Biochemist: Which surface does the binder cover? The target is the ribosomal silencing factor RsfS from Helcobacillus massiliensis, and the starting design is a 65-residue minibinder.

Target: MSIPQESIDMARVAGQAATDRLAENVIALDVSEQLAITDIFVIASADSERQVSAVCNGIEQDMHKAGYKLKRREGESDARWILMDFTDIVVHVQHAEDREFYALDRLWRDAPVIDLQLDDGRPAHH

Starting design: PPLTEEEARRRIEEILDAIEEDPDAIIYEINDLMRYLKEYNGYNPEGAEAFMERLEEIMEEARRR

A model of the two together, with the target as the first chain:
């Protein structure tokens, strides 16, 4: 593993935020061998455009609370794929139907997976 | 508004050319690229798959640089 711990910490905050908002198939991929600027892609999906937007809003909220700055957010017009650029990591939230068509997992199928250490998704806290 | 088949194809080719020249361009272009690929797939699914295969080759070459 050659990426900074802060990038891993950022990815974990983003991934937990997505999981807390009931996103599906949350995964993080080490893209640093192909890209110079960004270390990690965090990818999540949701079953509706409204849910995609809600997941993104939650990620932005939790990242902001952790002190991580959102550089750019794109894809709002139809909310089927929103990209959130935090520089060291990029978060992709996709409508679940579109995730099967779009081949992000395919492009990085050999990339190391970052252990996000997610809570099991149960609402165990109040 | 929906793109025509020719507009979708042209935009995909321009983006793939940019990513081939600089792989980091994928960060800035991937949202548009995948939207255009979805539209192009409605016209020509085999062509959309060919574009995806080209993108895979570009990213695999970037890994070996």
């Amino acid at each position: 593993m050659s990426i900074p711990q802060e990038s891993i910490d950022m990815a974990r905050v983003a991934g937990q935020a997505a999981t807390d908002r009931l996103a599906e198939n949350v995964i993080a991929l080490d893209v640093s061998e192909q890209l110079a600027i960004t270390d990690i892609f965090v990818i999540a999906s949701a079953d509706s455009e409204r849910q995609v937007s809600a997941v993104c809003n939650g990620i932005e909220q939790d990242m902001h609370k952790a002190g991580y700055k959102l550089k750019r957010r794109e894809g709002e017009s139809d909310a089927r794929w929103i990209l959130m650029d935090f520089t060291d990591i990029v978060v992709h939230v996709q409508h679940a139907e579109d995730r099967e068509f779009y081949a992000l997992d395919r492009l990085w199928r050999d990339a190391p997976v970052i252990d996000l250490q997610l809570d099991d998704g149960r609402p165990a806290h109040h | 508004p929906p793109l025509t088949e020719e507009e979708a194809r042209r935009r995909i080719e321009e983006i793939l050319d940019a990513i081939e020249e600089d792989p980091d361009a994928i960060i800035y272009e991937i949202n548009d690229l995948m939207r255009y690929l979805k539209e192009y797939n409605g016209y020509n699914p085999e062509g959309a798959e060919a574009f995806m295969e080209r993108l895979e080759e570009i990213m695999e070459e970037a890994r070996r640089r």

Structural biologist: The binder's second helix lies across the target's L35–I37 loop and strand residues R72 and W81. Its third helix meets the target's helical stretch around R106, L107 and W108. Structures and outcomes alike are computed, with nothing measured in a laboratory.

Biochemist: Each step modifies the incumbent, the best design so far. What does P23K+D24S+I30V+E56T do to the binder?

Structural biologist: It is predicted to weaken binding. The variant cannot be placed reliably, so its contacts are unknown. Originally, D24 hydrogen-bonds to the target's A36 backbone, I30 rests against W81 and L104, and E56 forms salt bridges with R106 and R109. Shortening these side chains could cost both polar and hydrophobic contact, but their effects cannot be separated.

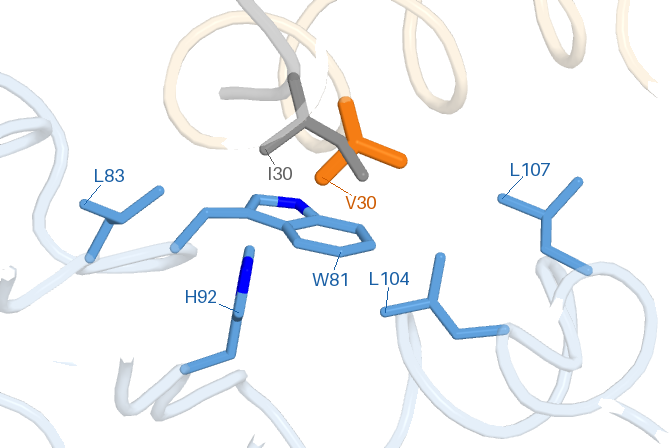
I30V near target W81, L83 and L104, with the old side chain gray, the new one orange and target residues blue. Only one of the repeated predictions is pictured each time, with dashes for its possible hydrogen bonds; only those that persist from model to model count as bonds in the text.

Biochemist: And P23Y+M59K+A62S+R63K?

Structural biologist: Predicted affinity is far lower, again without a dependable pose. The starting M59 lies against the target's W108, and R63 against Q34, while P23 and A62 only graze the target. Lysine at 59 may put a charge where a greasy side chain fits better.

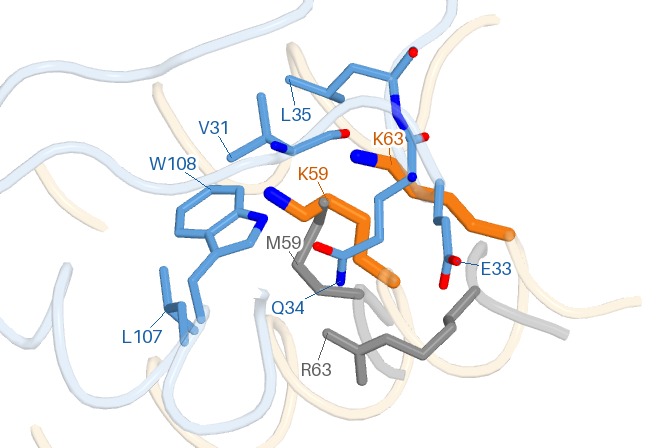
R63K and M59K overlaid on the earlier pose, near target E33, Q34 and W108.

Biochemist: What about D24F+Y28E?

Structural biologist: It ranks far lower, and the binder's placement is uncertain. Phenylalanine cannot make D24's side-chain hydrogen bond to the target backbone, and glutamate lacks the ring that Y28 lays against the target's R72. Either loss could matter.

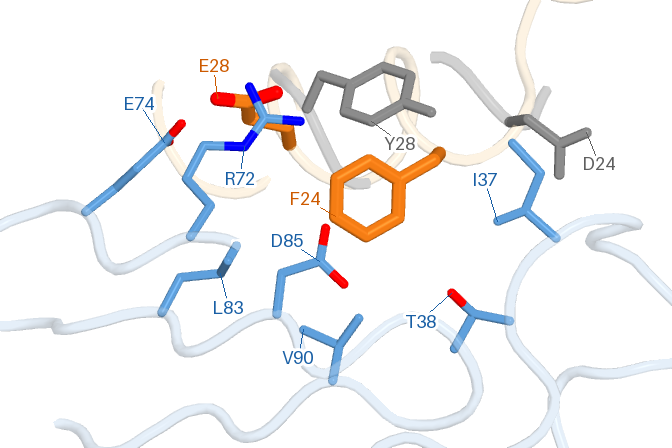
D24F and Y28E overlaid on the earlier pose, near target I37, R72 and D85.

Biochemist: How does P23Q+L55V+A62I+R63N fare?

Structural biologist: It is predicted to bind far more weakly, with no trustworthy arrangement to inspect. In the incumbent, L55 touches the target's L107 and R63 reaches Q34. Shorter side chains might fall short of those partners, and β-branched valine and isoleucine are less suited to a helix.

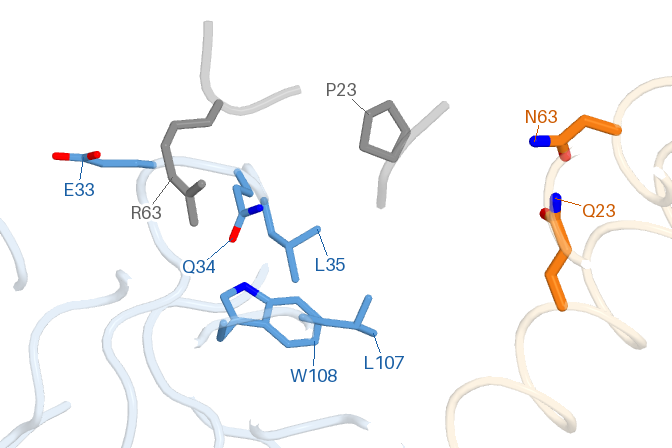
R63N and P23Q overlaid on the earlier pose, near target E33, Q34 and L35.

Biochemist: Does L55Y+R65K change anything?

Structural biologist: It is predicted to be deleterious. Y55 still meets the target's L107, while K65 gives up a faint contact with E33. Elsewhere, the binder's K38 loses its salt bridge to D98, and M59 its backbone hydrogen bond to Q34. Perhaps the larger ring disturbs how the helices sit.

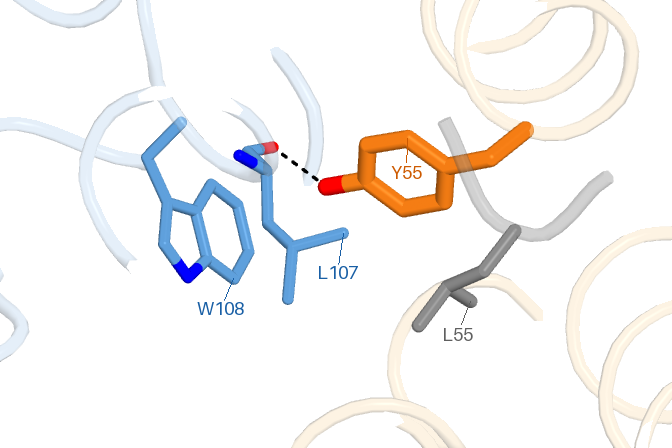
L55Y beside target L107 and W108.

Biochemist: Next is I30P+E53R.

Structural biologist: That ranks lower. P30 keeps the target's W81 but trades L104 for L83, and the binder's I27 picks up F41. Position 53 merely brushes R106 either way. Proline lacks the backbone NH a helix uses, so it may distort the second helix, and arginine could be unwelcome near R106.

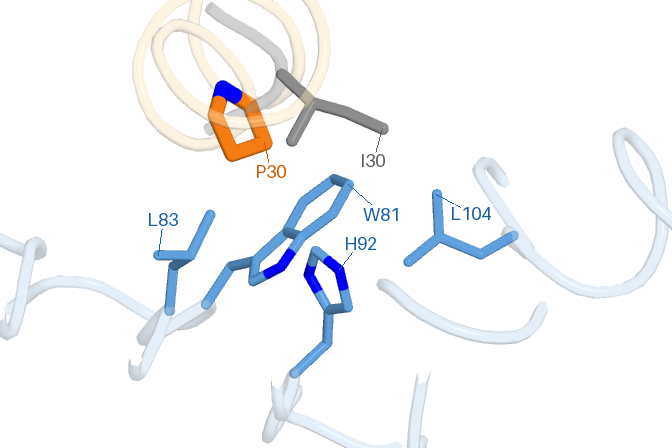
I30P among target W81, L83 and L104.

Biochemist: What happens with I27V+G42A?

Structural biologist: The pair is predicted to strengthen binding and becomes the incumbent. Where I27 touched the target's L35, V27 nestles against I37, F41 and V90, and its backbone hydrogen-bonds to R72. The binder's K38 gains a backbone hydrogen bond with Y102, although I30 loses W81 and E56 loses L107. The smaller valine may let the helix settle into that hydrophobic patch. A42 has no lasting target contact but could stabilize the helix, so the credit stays with the pair.

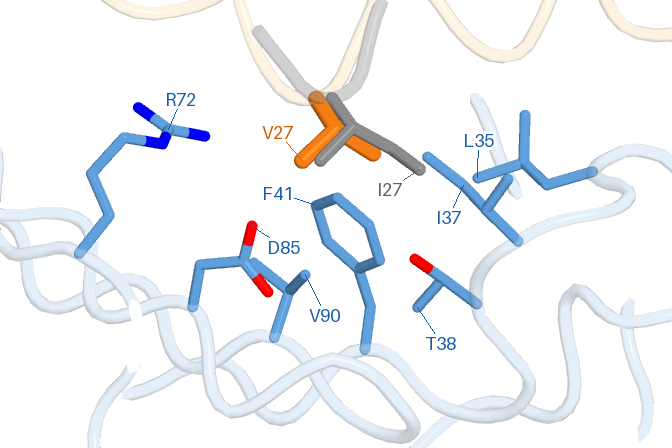
I27V near target L35, I37, F41, R72 and V90.

Biochemist: On that background, what of I26L+K38A+L55F+E60D?

Structural biologist: Predicted affinity is lower. L26 keeps the target's W108 but exchanges L35 for F41, which the binder's V27 no longer touches. A38 meets F101 but gives up lysine's D98 salt bridge and its contacts with W81 and Y102. F55 still lies against L107, and D60 makes no persistent contact. Those losses may outweigh new contacts elsewhere, such as the binder's I30 regaining W81.

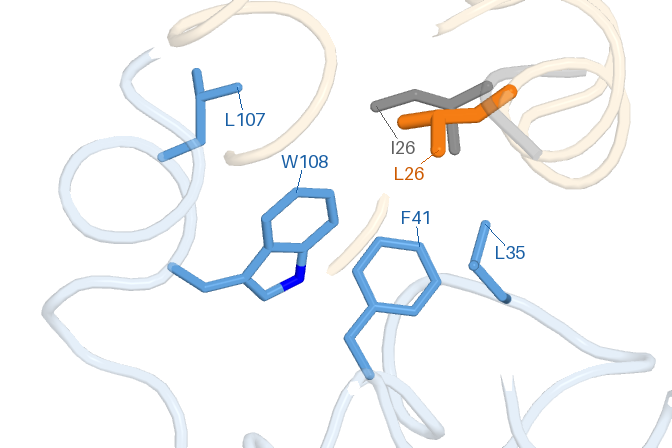
I26L beside target L35, F41 and W108.

Biochemist: And P1S+E60Q?

Structural biologist: It ranks higher, and both replacements carry forward. E60 sat near the target's like-charged D110, whereas neutral Q60 rests against R109. The binder's E56 also adds close contact with R109, though M59 loses its backbone hydrogen bond to Q34. Relief of repulsion is plausible, but S1, which stays off the target, changes at the same time.

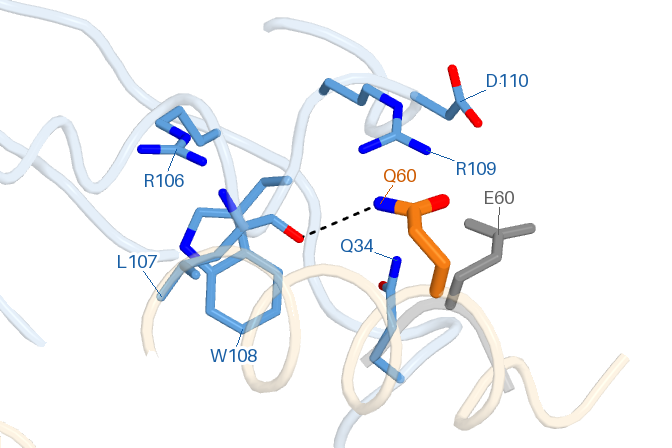
E60Q near target R109 and D110.

Biochemist: What does A18R+E29H+N31I+Q60E do?

Structural biologist: It is predicted to bind more tightly and takes over as incumbent. N31 hydrogen-bonded to the target's E74, W81 and H92. I31 gives up those bonds but lies against E74, W81 and L83. The binder's I30 regains W81, K38 meets F101 and M52 meets A103, while V27 and Y28 lose I37 and I30 loses L104.

R18, H29 and the restored E60 have no consistent target contact, so glutamine at 60 is evidently dispensable here. My inference is that the W81–L83 surface suits a hydrophobic partner, though I31 is never tested alone.

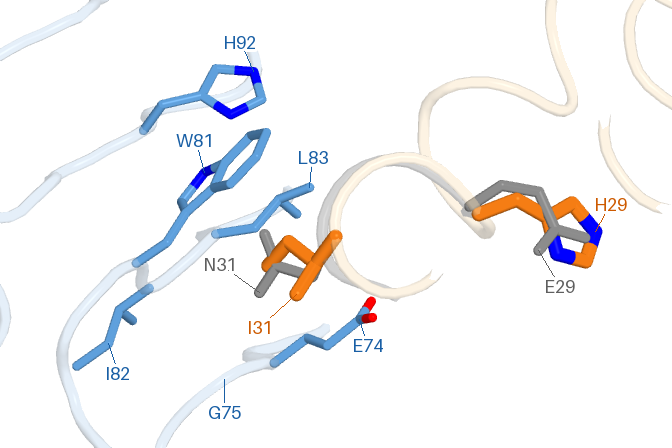
N31I and E29H near target E74, W81, L83 and H92.

Biochemist: How about N41A+F51L?

Structural biologist: It is predicted to be neutral, so the incumbent stays. Neither position holds a target contact in the incumbent or the variant. The binder's M34 picks up A103, with no evident benefit.

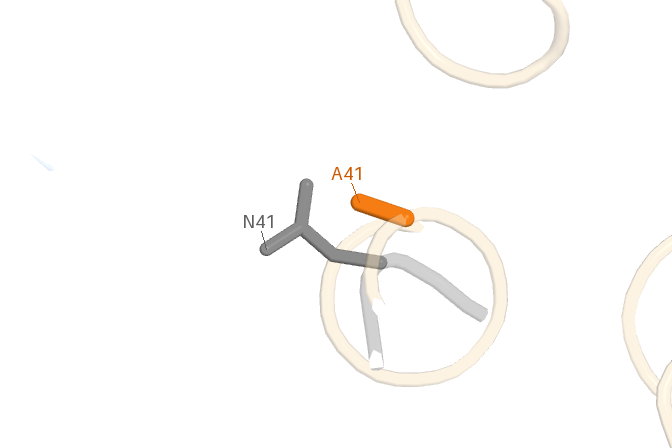
N41A, with no target residue close enough to draw.

Biochemist: And T4S+F51L?

Structural biologist: The ranking is about the same, and neither replacement is kept. Both positions stay clear of the target, which fits the lack of effect.

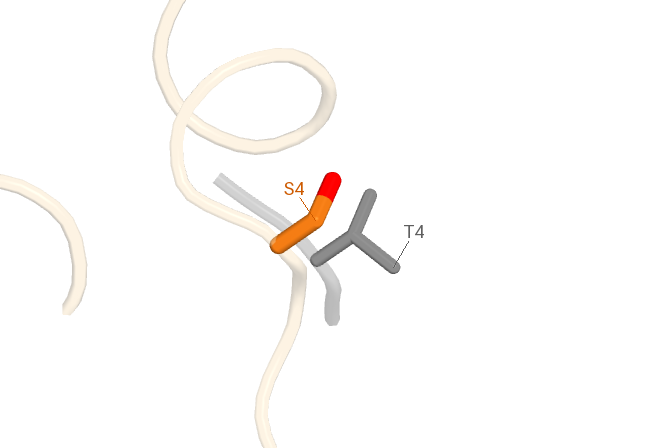
T4S, with no target residue near enough to show.

Biochemist: What comes of D24N+R63K?

Structural biologist: Predicted affinity is essentially unchanged, and the incumbent stands. D24 hydrogen-bonds to the backbone of the target's A36 and I37. N24 retains the A36 bond and still touches I37. K63 stays against E33 and Q34 without arginine's salt bridge to E33. Asparagine preserves aspartate's size and can accept hydrogen bonds, which suggests those properties matter more than charge at 24.

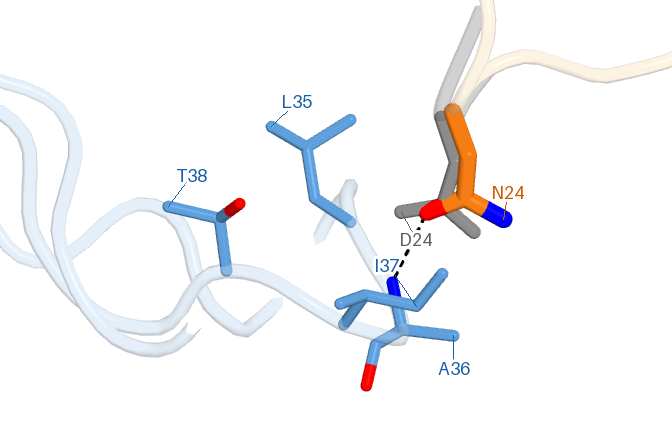
D24N beside target L35, A36 and I37.

Biochemist: Then D24R+V27R+M52Y+R63K?

Structural biologist: It is predicted to weaken binding greatly. The binder shifts, and R24 only skims the target's Q34–A36 stretch, without the backbone hydrogen bonds. R27 bonds to T38 instead of sitting against F41 and V90. Y52 gains hydrogen bonds to the Y102 and A103 backbone, but K63 lacks the E33 salt bridge, and the binder's I26, Y28 and A62 lose contacts. Since R63K was tolerated alongside D24N, I suspect the long, charged arginines, without being able to clear Y52.

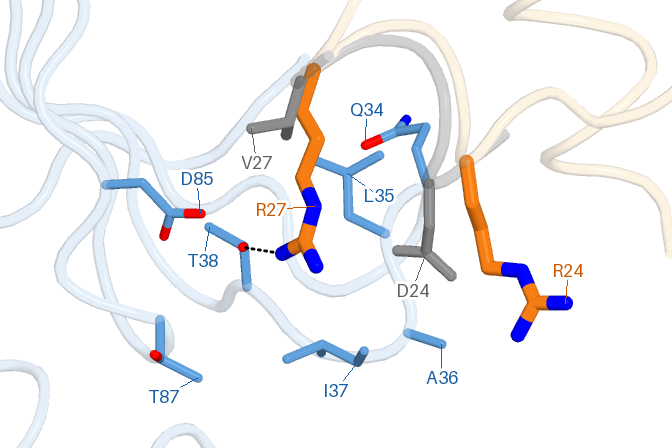
V27R and D24R near target L35, A36, I37 and T38.

Biochemist: Where does D24Y+L37W rank?

Structural biologist: It ranks lower. Y24 touches the target's I37 but makes no hydrogen bonds to the loop backbone. The binder's W37 leans on F101, which leucine hardly reached. That added aromatic contact apparently fails to make up for the lost bonds.

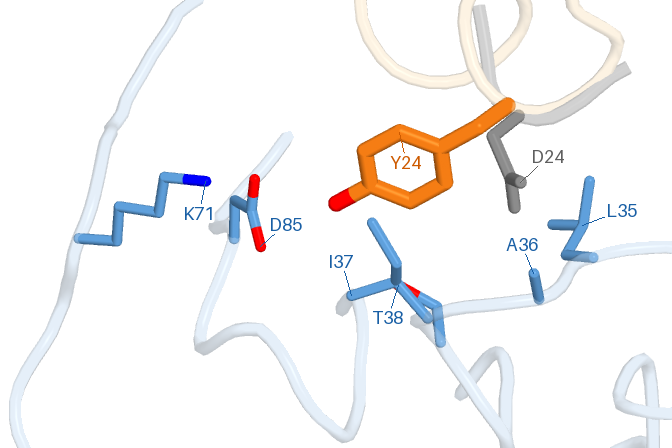
D24Y near target L35, A36 and I37.

Biochemist: And R35L+E56H?

Structural biologist: That is predicted to be deleterious. Binder position 35 makes no regular target contact with either residue. H56 touches the target's L107 and hydrogen-bonds to R109, but glutamate's salt bridges to R106 and R109 disappear. The binder's M52 also loses A103 and R106, though I30 and M59 gain contacts. A mostly uncharged histidine probably complements the arginines less well than a carboxylate.

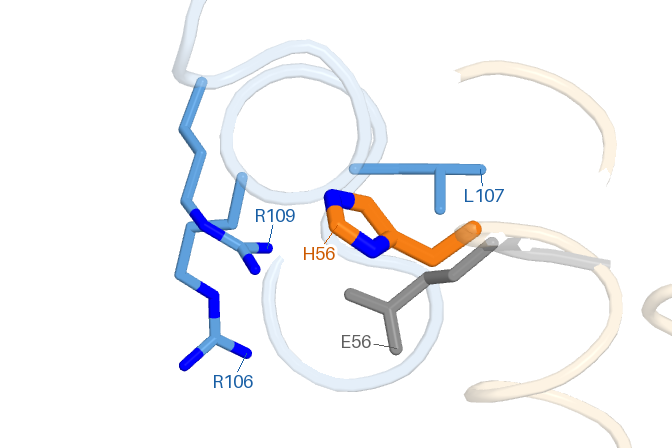
E56H beside target R106, L107 and R109.

Biochemist: Which design comes out best overall?

Structural biologist: The incumbent carrying P1S+A18R+I27V+E29H+N31I+G42A. It ranks far higher than the start and has a confidently predicted interface, though whether it really binds is unknown.

Final design: SPLTEEEARRRIEEILDRIEEDPDAIVYHIIDLMRYLKEYNAYNPEGAEAFMERLEEIMEEARRR

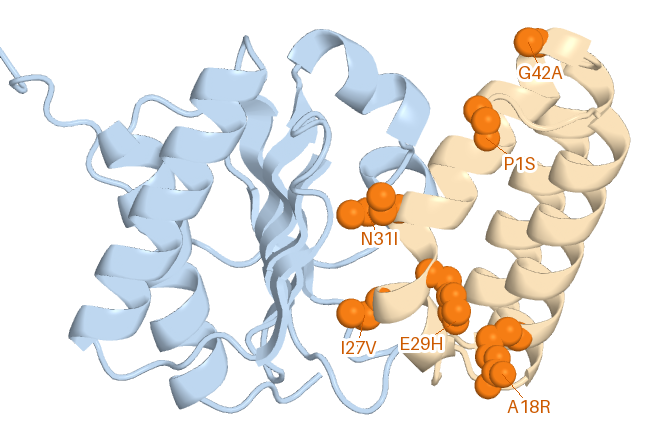
The final complex, with the target pale blue, the binder pale orange and side chains that differ from the start as orange spheres.

Biochemist: So what does this target want from a binder?

Structural biologist: The predictions favor a hydrophobic face with well-placed polar anchors, bearing in mind that every replacement came with others. On the second helix, that means compact valine at 27 against the target's F41 and V90, with I30, I31 and M34 around W81. The binder's I26 covers L35 and W108, and Y28 lies along R72. Position 24 suits aspartate or asparagine, short enough to hydrogen-bond neatly to the target's A36 backbone.

On the third helix, the binder's M52, L55 and M59 supply nonpolar contact from the target's A103 to W108. Acidic E49 and E56 pair with the target's R106, and E56 also with R109. Binder positions 4, 41 and 51 tolerate the replacements tried, and 63 appears to accept lysine.

The predictions discourage bulky residues at 24, arginine at 27, proline at 30, lysine at 59, and replacing L55 or the acid at 56, since each appears only in designs that rank lower.